Q: The target is a HIT domain-containing protein from Mycolicibacterium madagascariense: MVVKTDLVAAFFPKEPATLGHTLVVPLKHIPDIWSVDDEYAAALMAVTREVAGAVRSAFEPEGLNIIQSNGEAATQTVDHLHVHVVPRWSGDDIGPIWPSGSSIDDASLDSALARLRATMAGAR

The starting binder is a nanobody: DVQLQASGGGSVQAGGSLRLSCVASQNLDDINPMGWYRQVPGSQRERVALIIDGWKRVAGSVEGRFTISRDNAKNSIYLQMNNLKPEDSAVYYCRAKDESIYWGQGTQVTVSS

Modelled complex:
Amino acid sequence: MVVKTDLVAAFFPKEPATLGHTLVVPLKHIPDIWSVDDEYAAALMAVTREVAGAVRSAFEPEGLNIIQSNGEAATQTVDHLHVHVVPRWSGDDIGPIWPSGSSIDDASLDSALARLRATMAGAR
Amino acid sequence: DVQLQASGGGSVQAGGSLRLSCVASQNLDDINPMGWYRQVPGSQRERVALIIDGWKRVAGSVEGRFTISRDNAKNSIYLQMNNLKPEDSAVYYCRAKDESIYWGQGTQVTVSS
């Protein structure tokens, strides 16, 4: 156990991806980002930030990812929300996470932006 | 207070090898991380190697060519530099961290083509 609050726990995974890889999870069952309430969202992010600072100080990685996956296409394997704090080094076993380029044209981007703005306005 | 003394720099032709040594004034068991940095005039120091107990990493630009190691019996860390290139020319510094950061004196490495 790295840290535990009333709402959130942080601990090492059984099979860490890099030295210092840490999990931050809610202490009640919350399956994904679409199920989290404001109180748990705030608590998760506060502890994640604290853990990320500690990991940076202890291991001095070259970089750090915060990864939270929702759904099989994003590689979610456990039906409980996990925030991964993942220290990174050049040549680590994770490798690149972004594609080398984009195949989405400007017209599609403009249309997507307009659609998302409309959805955001309706949801508020 | 950790005092660090770096040595082993010198001039070498491209393709050659050097081994840098860094001797600490005290036992290294509780000193982590430790590493090697280099600096060319007009640039910031860049980390080339890191060691945390037995776990090691080197910068991508020197991967496969540089190796960091640690000998606690001699209170020392080392940087083995193989297949040296002119772009490896720099002042090399060892560094240790506990609650504070400690730097060794620089040792010059010059690689001629």
């Amino acid at each position: 156990m790295v840290v535990k609050t009333d709402l959130v726990a942080a601990f090492f995974p059984k099979e860490p991806a890099t030295l210092g890889h840490t999990l931050v999870v809610p202490l009640k069952h919350i399956p994904d980002i679409w199920s989290v309430d404001d109180e748990y969202a705030a608590a998760l992010m506060a502890v994640t930030r604290e853990v990320a600072g500690a990991v940076r100080s202890a291991f001095e990685p070259e970089g750090l990812n915060i990864i939270q996956s929702n759904g099989e296409a994003a590689t979610q394997t456990v039906d409980h929300l996990h925030v991964h704090v993942v220290p990174r080094w050049s040549g680590d076993d994770i490798g690149p996470i972004w594609p080398s380029g984009s195949s989405i044209d400007d017209a599609s981007l403009d249309s997507a932006l307009a659609r998302l703005r409309a959805t955001m306005a309706g949801a508020r | 207070d950790v005092q660090l003394q770096a040595s082993g720099g010198g001039s070498v032709q491209a393709g050659g090898s050097l081994r840098l040594s860094c001797v600490a004034s005290q036992n290294l068991d509780d000193i982590n991380p430790m590493g090697w940095y280099r600096q060319v005039p007009g640039s910031q120091r860049e980390r080339v190697a890191l060691i945390i107990d037995g776990w090691k990493r080197v910068a991508g630009s020197v991967e496969g060519r540089f190796t960091i190691s640690r000998d606690n019996a001699k209170n020392s860390i080392y940087l083995q530099m193989n297949n040296l290139k002119p772009e490896d020319s720099a002042v090399y510094y060892c560094r240790a961290k506990d609650e504070s950061i400690y730097w060794g004196q620089g040792t010059q490495v010059t690689v001629s083509s």

Where do they meet?

A: Nothing here is measured in a lab: structures and outcomes alike are computed. Numbering is sequential along each chain, not an antibody scheme. The site spans target S57, A58 and F59 in a helix, E62 in a strand, and loop residues L19, E60, P61, W89 and S90.

Binder R47 (framework), R95 and K97 (CDR3) form salt bridges with target E60, which binder P33 (CDR1) also touches. R47 and K97 hydrogen-bond to the backbones of target E60 and S57, respectively. In CDR2, I52 rests on target L19 and F59, W55 on L19 and W89, and R57 on W89. Each step mutates the parent, meaning the best binder so far.

Q: Is W55I+R95H expected to bind less well than the parent?

A: Yes, far weaker binding is predicted, with no reliable pose. The mutations remove both the ring against target L19 and W89 and a salt bridge to E60. Either could matter.

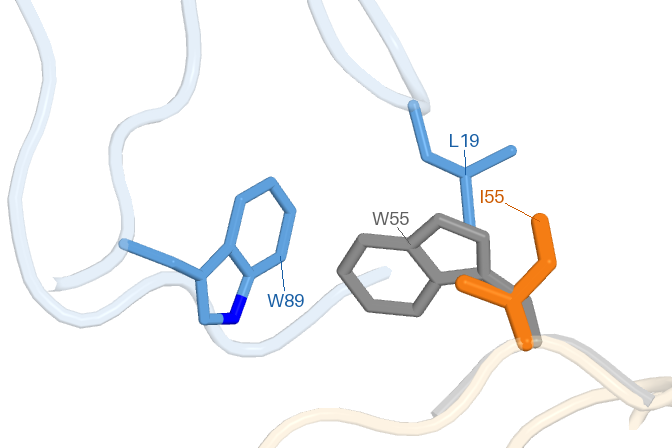
W55I laid onto the parent's pose near target L19 and W89, with the old side chain gray, the new one orange and target residues blue. Throughout, dashed lines are the polar contacts of just the one model drawn; the text goes by what most predictions agree on, which may be fewer bonds.

Q: Quick sanity check on P33G+R95L: gain, loss, or wash?

A: A large predicted loss, without a dependable pose. Glycine has no side chain to lay against target E60, and leucine cannot pair with its charge.

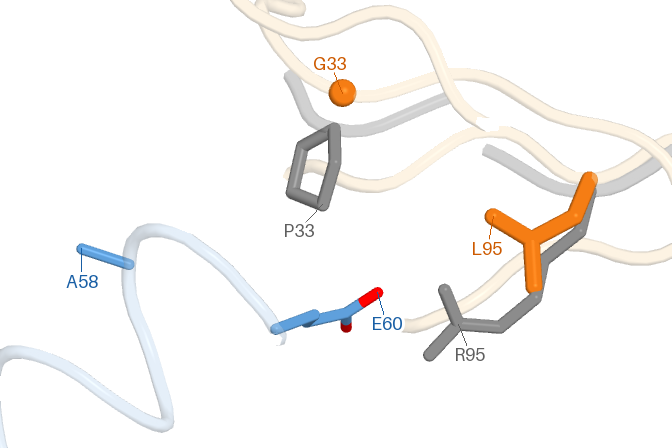
P33G+R95L laid onto the parent's pose near target A58 and E60.

Q: Is P33K+R57M predicted to bind more tightly than the parent?

A: No, much less tightly in the prediction, which settles on no pose. Lysine might crowd the positive charges around target E60, or methionine might suit W89 less than arginine does.

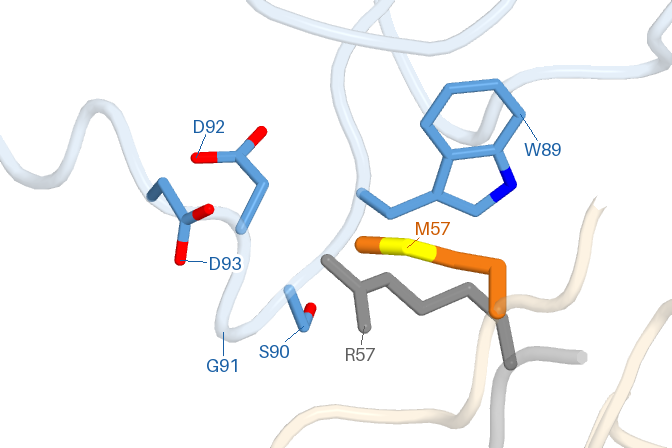
R57M beside target W89, S90 and D92.

Q: Is weaker binding expected from L50N+R95Q?

A: Yes, it is predicted to be much weaker, and the placement is uncertain. Binder L50, in CDR2, only grazes target F59, E60 and W89, whereas R95 supplies a salt bridge. The lost charge is the likelier cause, though neither mutation is isolated.

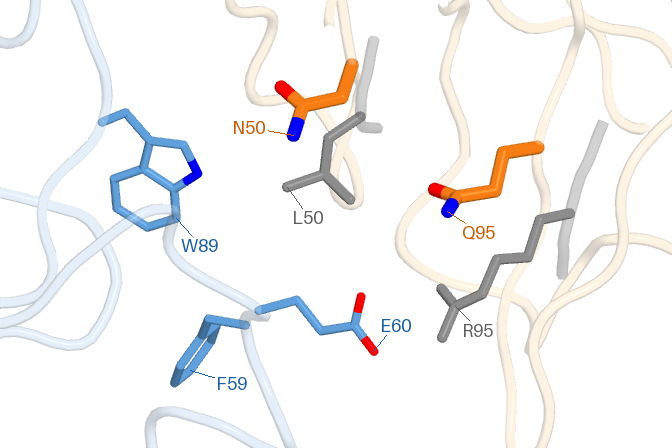
L50N+R95Q near target F59, E60 and W89.

Q: Is W55F a gain, a loss, or a wash?

A: A predicted gain, and it becomes the parent. Phenylalanine keeps tryptophan's contacts with target L19 and W89, while binder K97 adds a hydrogen bond to target S57. The smaller ring may let the binder seat better.

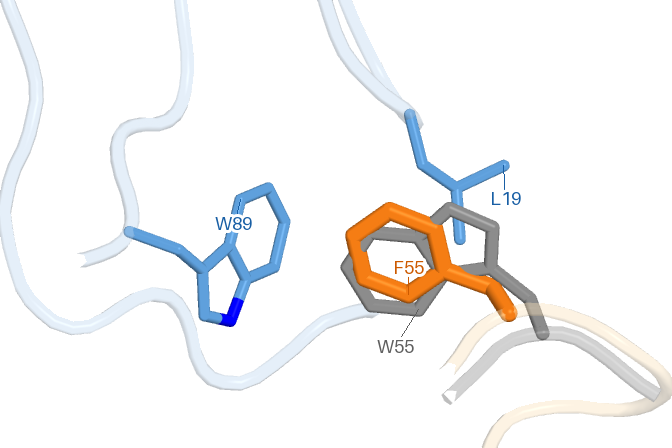
W55F beside target L19 and W89.

Q: Is L50M modelled as binding more tightly?

A: Yes, tighter binding is predicted, so it is carried forward. Leucine in this parent lies against target W89, as does methionine, while binder R47 loses its packing against E60. Flexible methionine may fit the ring better, but the contacts do not explain the gain.

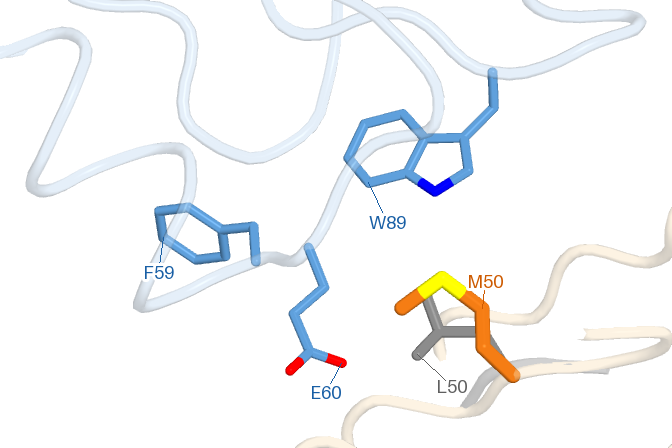
L50M near target F59, E60 and W89.

Q: Is F55Q expected to weaken binding?

A: Yes, the predicted drop is large, and no trustworthy pose emerges. A polar amide replaces the ring against target L19 and W89. As a lone mutation, it suggests that this patch needs a broad nonpolar partner.

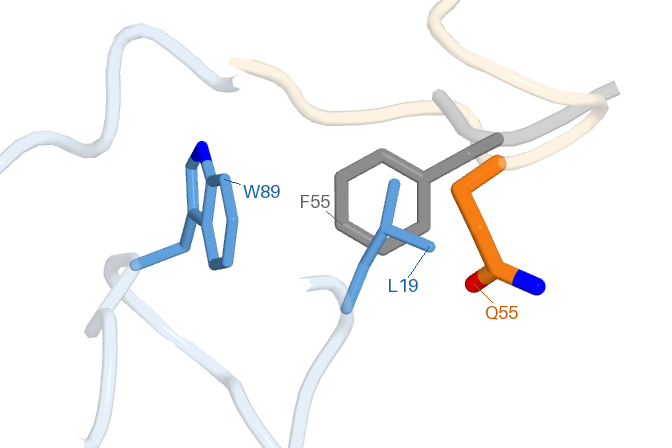
F55Q beside target L19 and W89.

Q: Quick check on M50L+K97Q: gain, loss, or wash?

A: A large predicted loss, with no settled pose. Binder K97 supplies hydrogen bonds to target S57 and a salt bridge to E60, which neutral glutamine cannot make. Restoring leucine beside target W89 merely recreates an earlier parent, so K97Q probably does most of the damage.

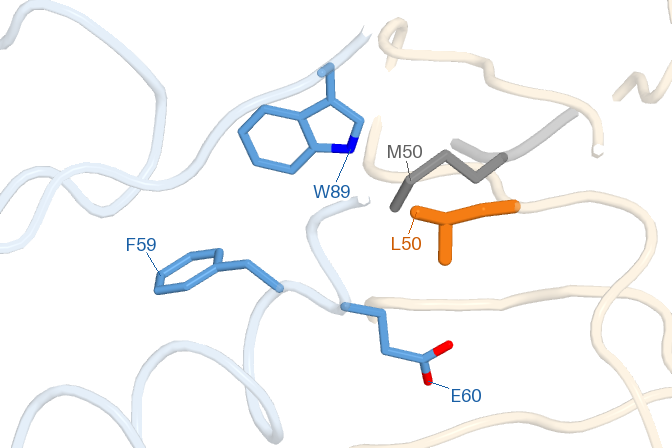
M50L near target F59, E60 and W89.

Q: Is P33L+F55Y predicted to bind more tightly?

A: No, about as tightly in the prediction, so the parent stays. Leucine takes over proline's contact with target E60, and tyrosine still covers L19 and W89. Binder K97 loses one hydrogen bond to target S57. Both mutations may be tolerated, or their effects may cancel.

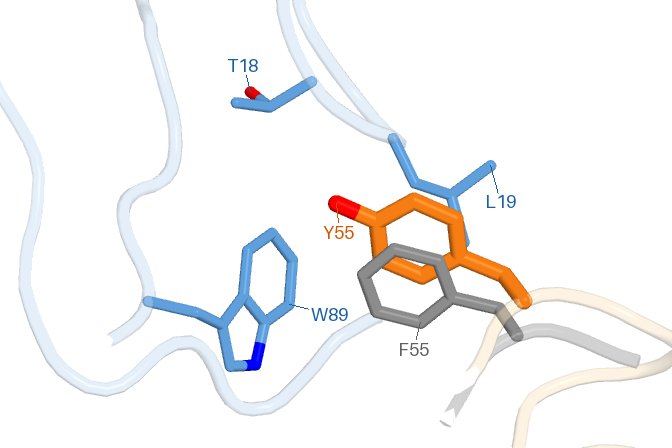
F55Y beside target T18, L19 and W89.

Q: Would K97R be expected to bind less well?

A: Yes, far weaker binding is predicted. Arginine keeps the salt bridge to target E60 but loses the hydrogen bonds to S57, including the one to its backbone. Charge alone seems insufficient: lysine's compact tip apparently reaches both residues where arginine's broad one does not.

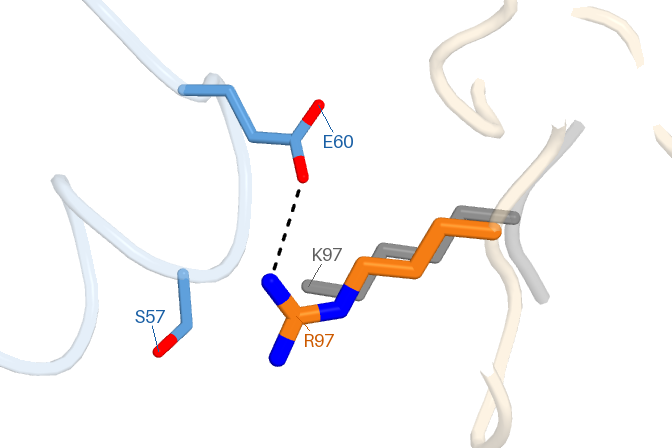
K97R beside target S57 and E60.

Q: Gain, loss, or wash for R95H+K97N?

A: A large predicted loss, leaving the pose unresolved. Both CDR3 charges facing target E60 give way to shorter, largely neutral side chains, and asparagine probably falls short of target S57.

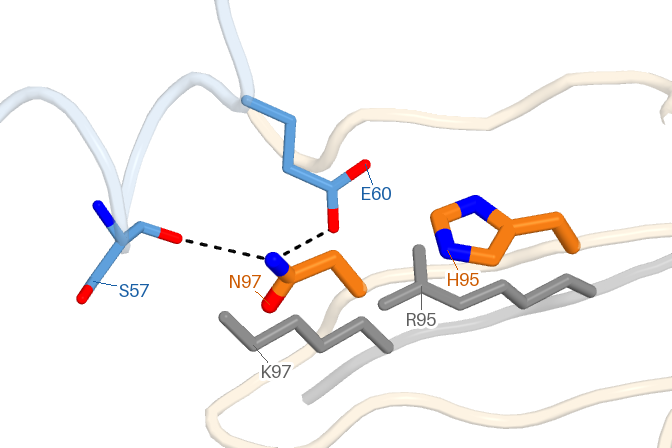
R95H+K97N near target S57 and E60.

Q: Is F55Y+R95L modelled as binding more tightly?

A: No, it is predicted to be far weaker, with no credible pose. Tyrosine kept the contacts with target L19 and W89 when paired with P33L, so suspicion falls on R95L and the lost salt bridge to E60.

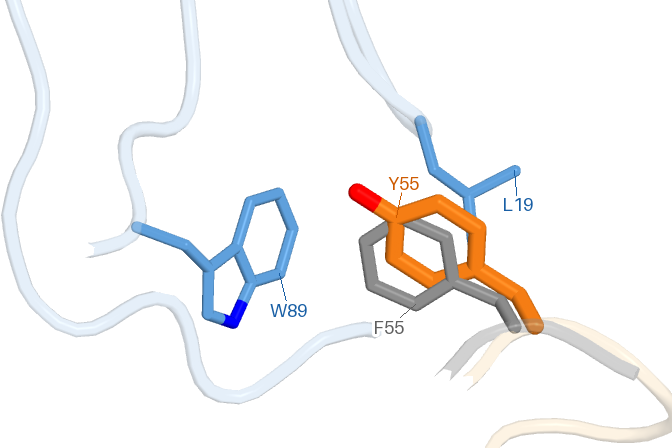
F55Y near target L19 and W89.

Q: Is P33I+G54T expected to bind less well?

A: No, better binding is predicted, and both mutations enter the parent. Isoleucine keeps proline's contact with target E60 and also reaches F59, a natural partner for a nonpolar side chain. Binder K97 gives up one hydrogen bond to target S57. Position 54, in CDR2, makes no consistent target contact before or after, but could influence the loop, so the credit remains unassigned.

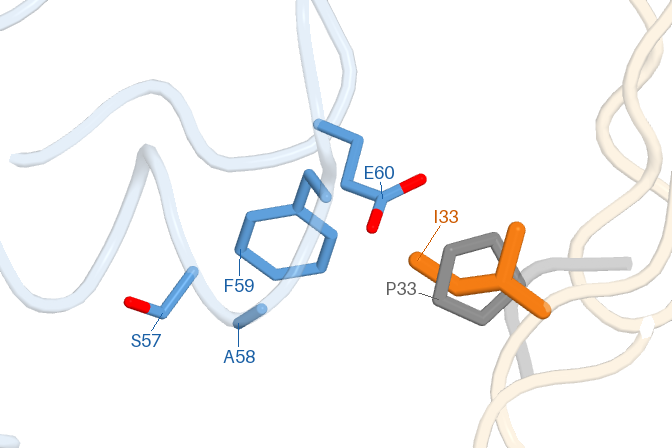
P33I beside target S57, A58, F59 and E60.

Q: Quick check on I33V: gain, loss, or wash?

A: A predicted loss. One carbon shorter, valine no longer reaches target F59 and only brushes A58 and E60. Binder R47 also loses its salt bridge to E60. Isoleucine's extra reach appears to matter.

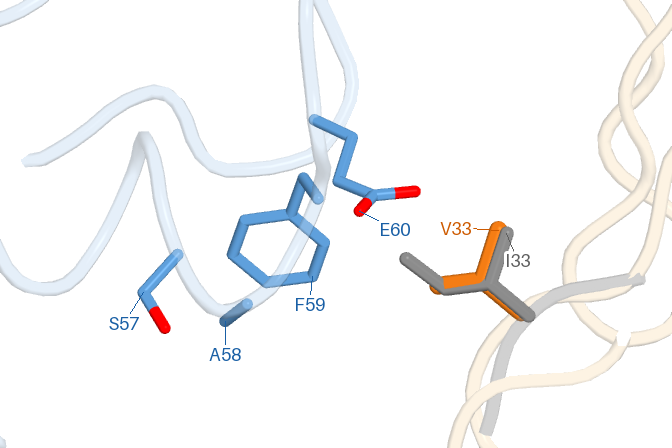
I33V beside target S57, A58, F59 and E60.

Q: Is R57H+D98N predicted to bind more tightly?

A: Yes, tighter binding is expected, and it becomes the parent. Arginine lay against target W89 alone. Histidine also meets E62 and hydrogen-bonds to S90, including its backbone, plausibly because its ring offers both a flat face and polar nitrogens. Binder position 98, in CDR3, has no lasting target contact either way, though shedding a negative charge could help near this acidic site.

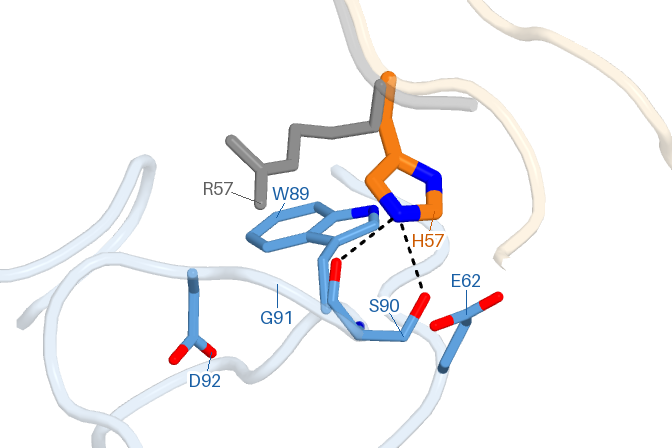
R57H beside target E62, W89 and S90.

Q: Would weaker binding be expected from F55T+R95A?

A: Yes, it is predicted to be far weaker, with no reliable placement. Threonine is probably too small to cover target L19 and W89, and alanine cannot form the salt bridge to E60. Their effects cannot be separated.

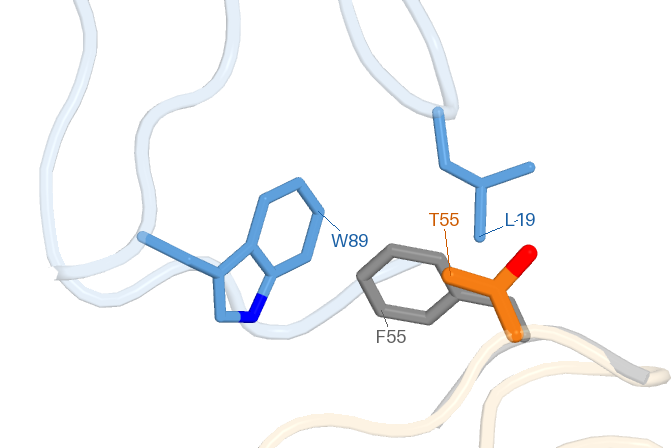
F55T laid onto the parent's pose near target L19 and W89.

Q: And I33V on the current parent: gain, loss, or wash?

A: A predicted loss again. Valine gives up target F59 and just skims A58 and E60, and binder R47 loses its salt bridge. The new contacts of binder H57 do not appear to compensate.

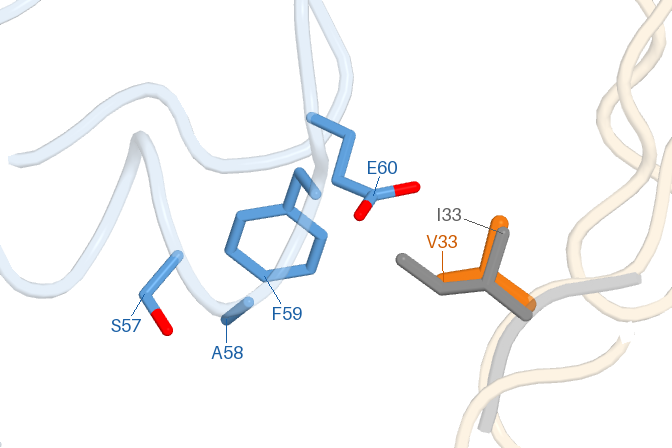
I33V near target S57, A58, F59 and E60.

Q: Which design is best overall?

A: The one carrying P33I+L50M+G54T+W55F+R57H+D98N. It has a confidently modelled interface and is predicted to bind far better than the start: DVQLQASGGGSVQAGGSLRLSCVASQNLDDINIMGWYRQVPGSQRERVAMIIDTFKHVAGSVEGRFTISRDNAKNSIYLQMNNLKPEDSAVYYCRAKNESIYWGQGTQVTVSS

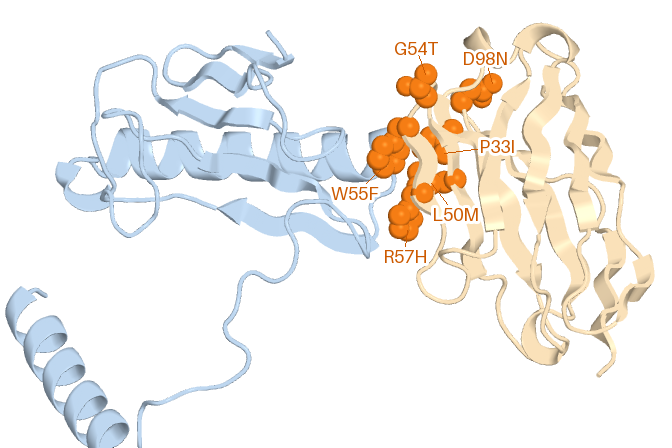
The final complex, with the target pale blue, the binder pale orange and side chains that differ from the start as orange spheres.

Q: What does this target want from a binder?

A: The predictions favor positive charges around target E60, supplied by binder R47, R95 and K97. Lysine is preferred at 97, where it also reaches the backbone of target S57. Every variant lacking R95 fares badly, although each carries a second mutation.

They also favor nonpolar cover for target L19, F59 and W89: isoleucine at binder 33, methionine at 50 and an aromatic ring at 55, preferably phenylalanine, alongside the unchanged I52. Histidine at 57 adds hydrogen bonds to target S90, though its benefit is not separated from D98N.

On the binder, they disfavor neutralizing 95 or 97, arginine at 97, glutamine at 55, and shortening 33 to valine.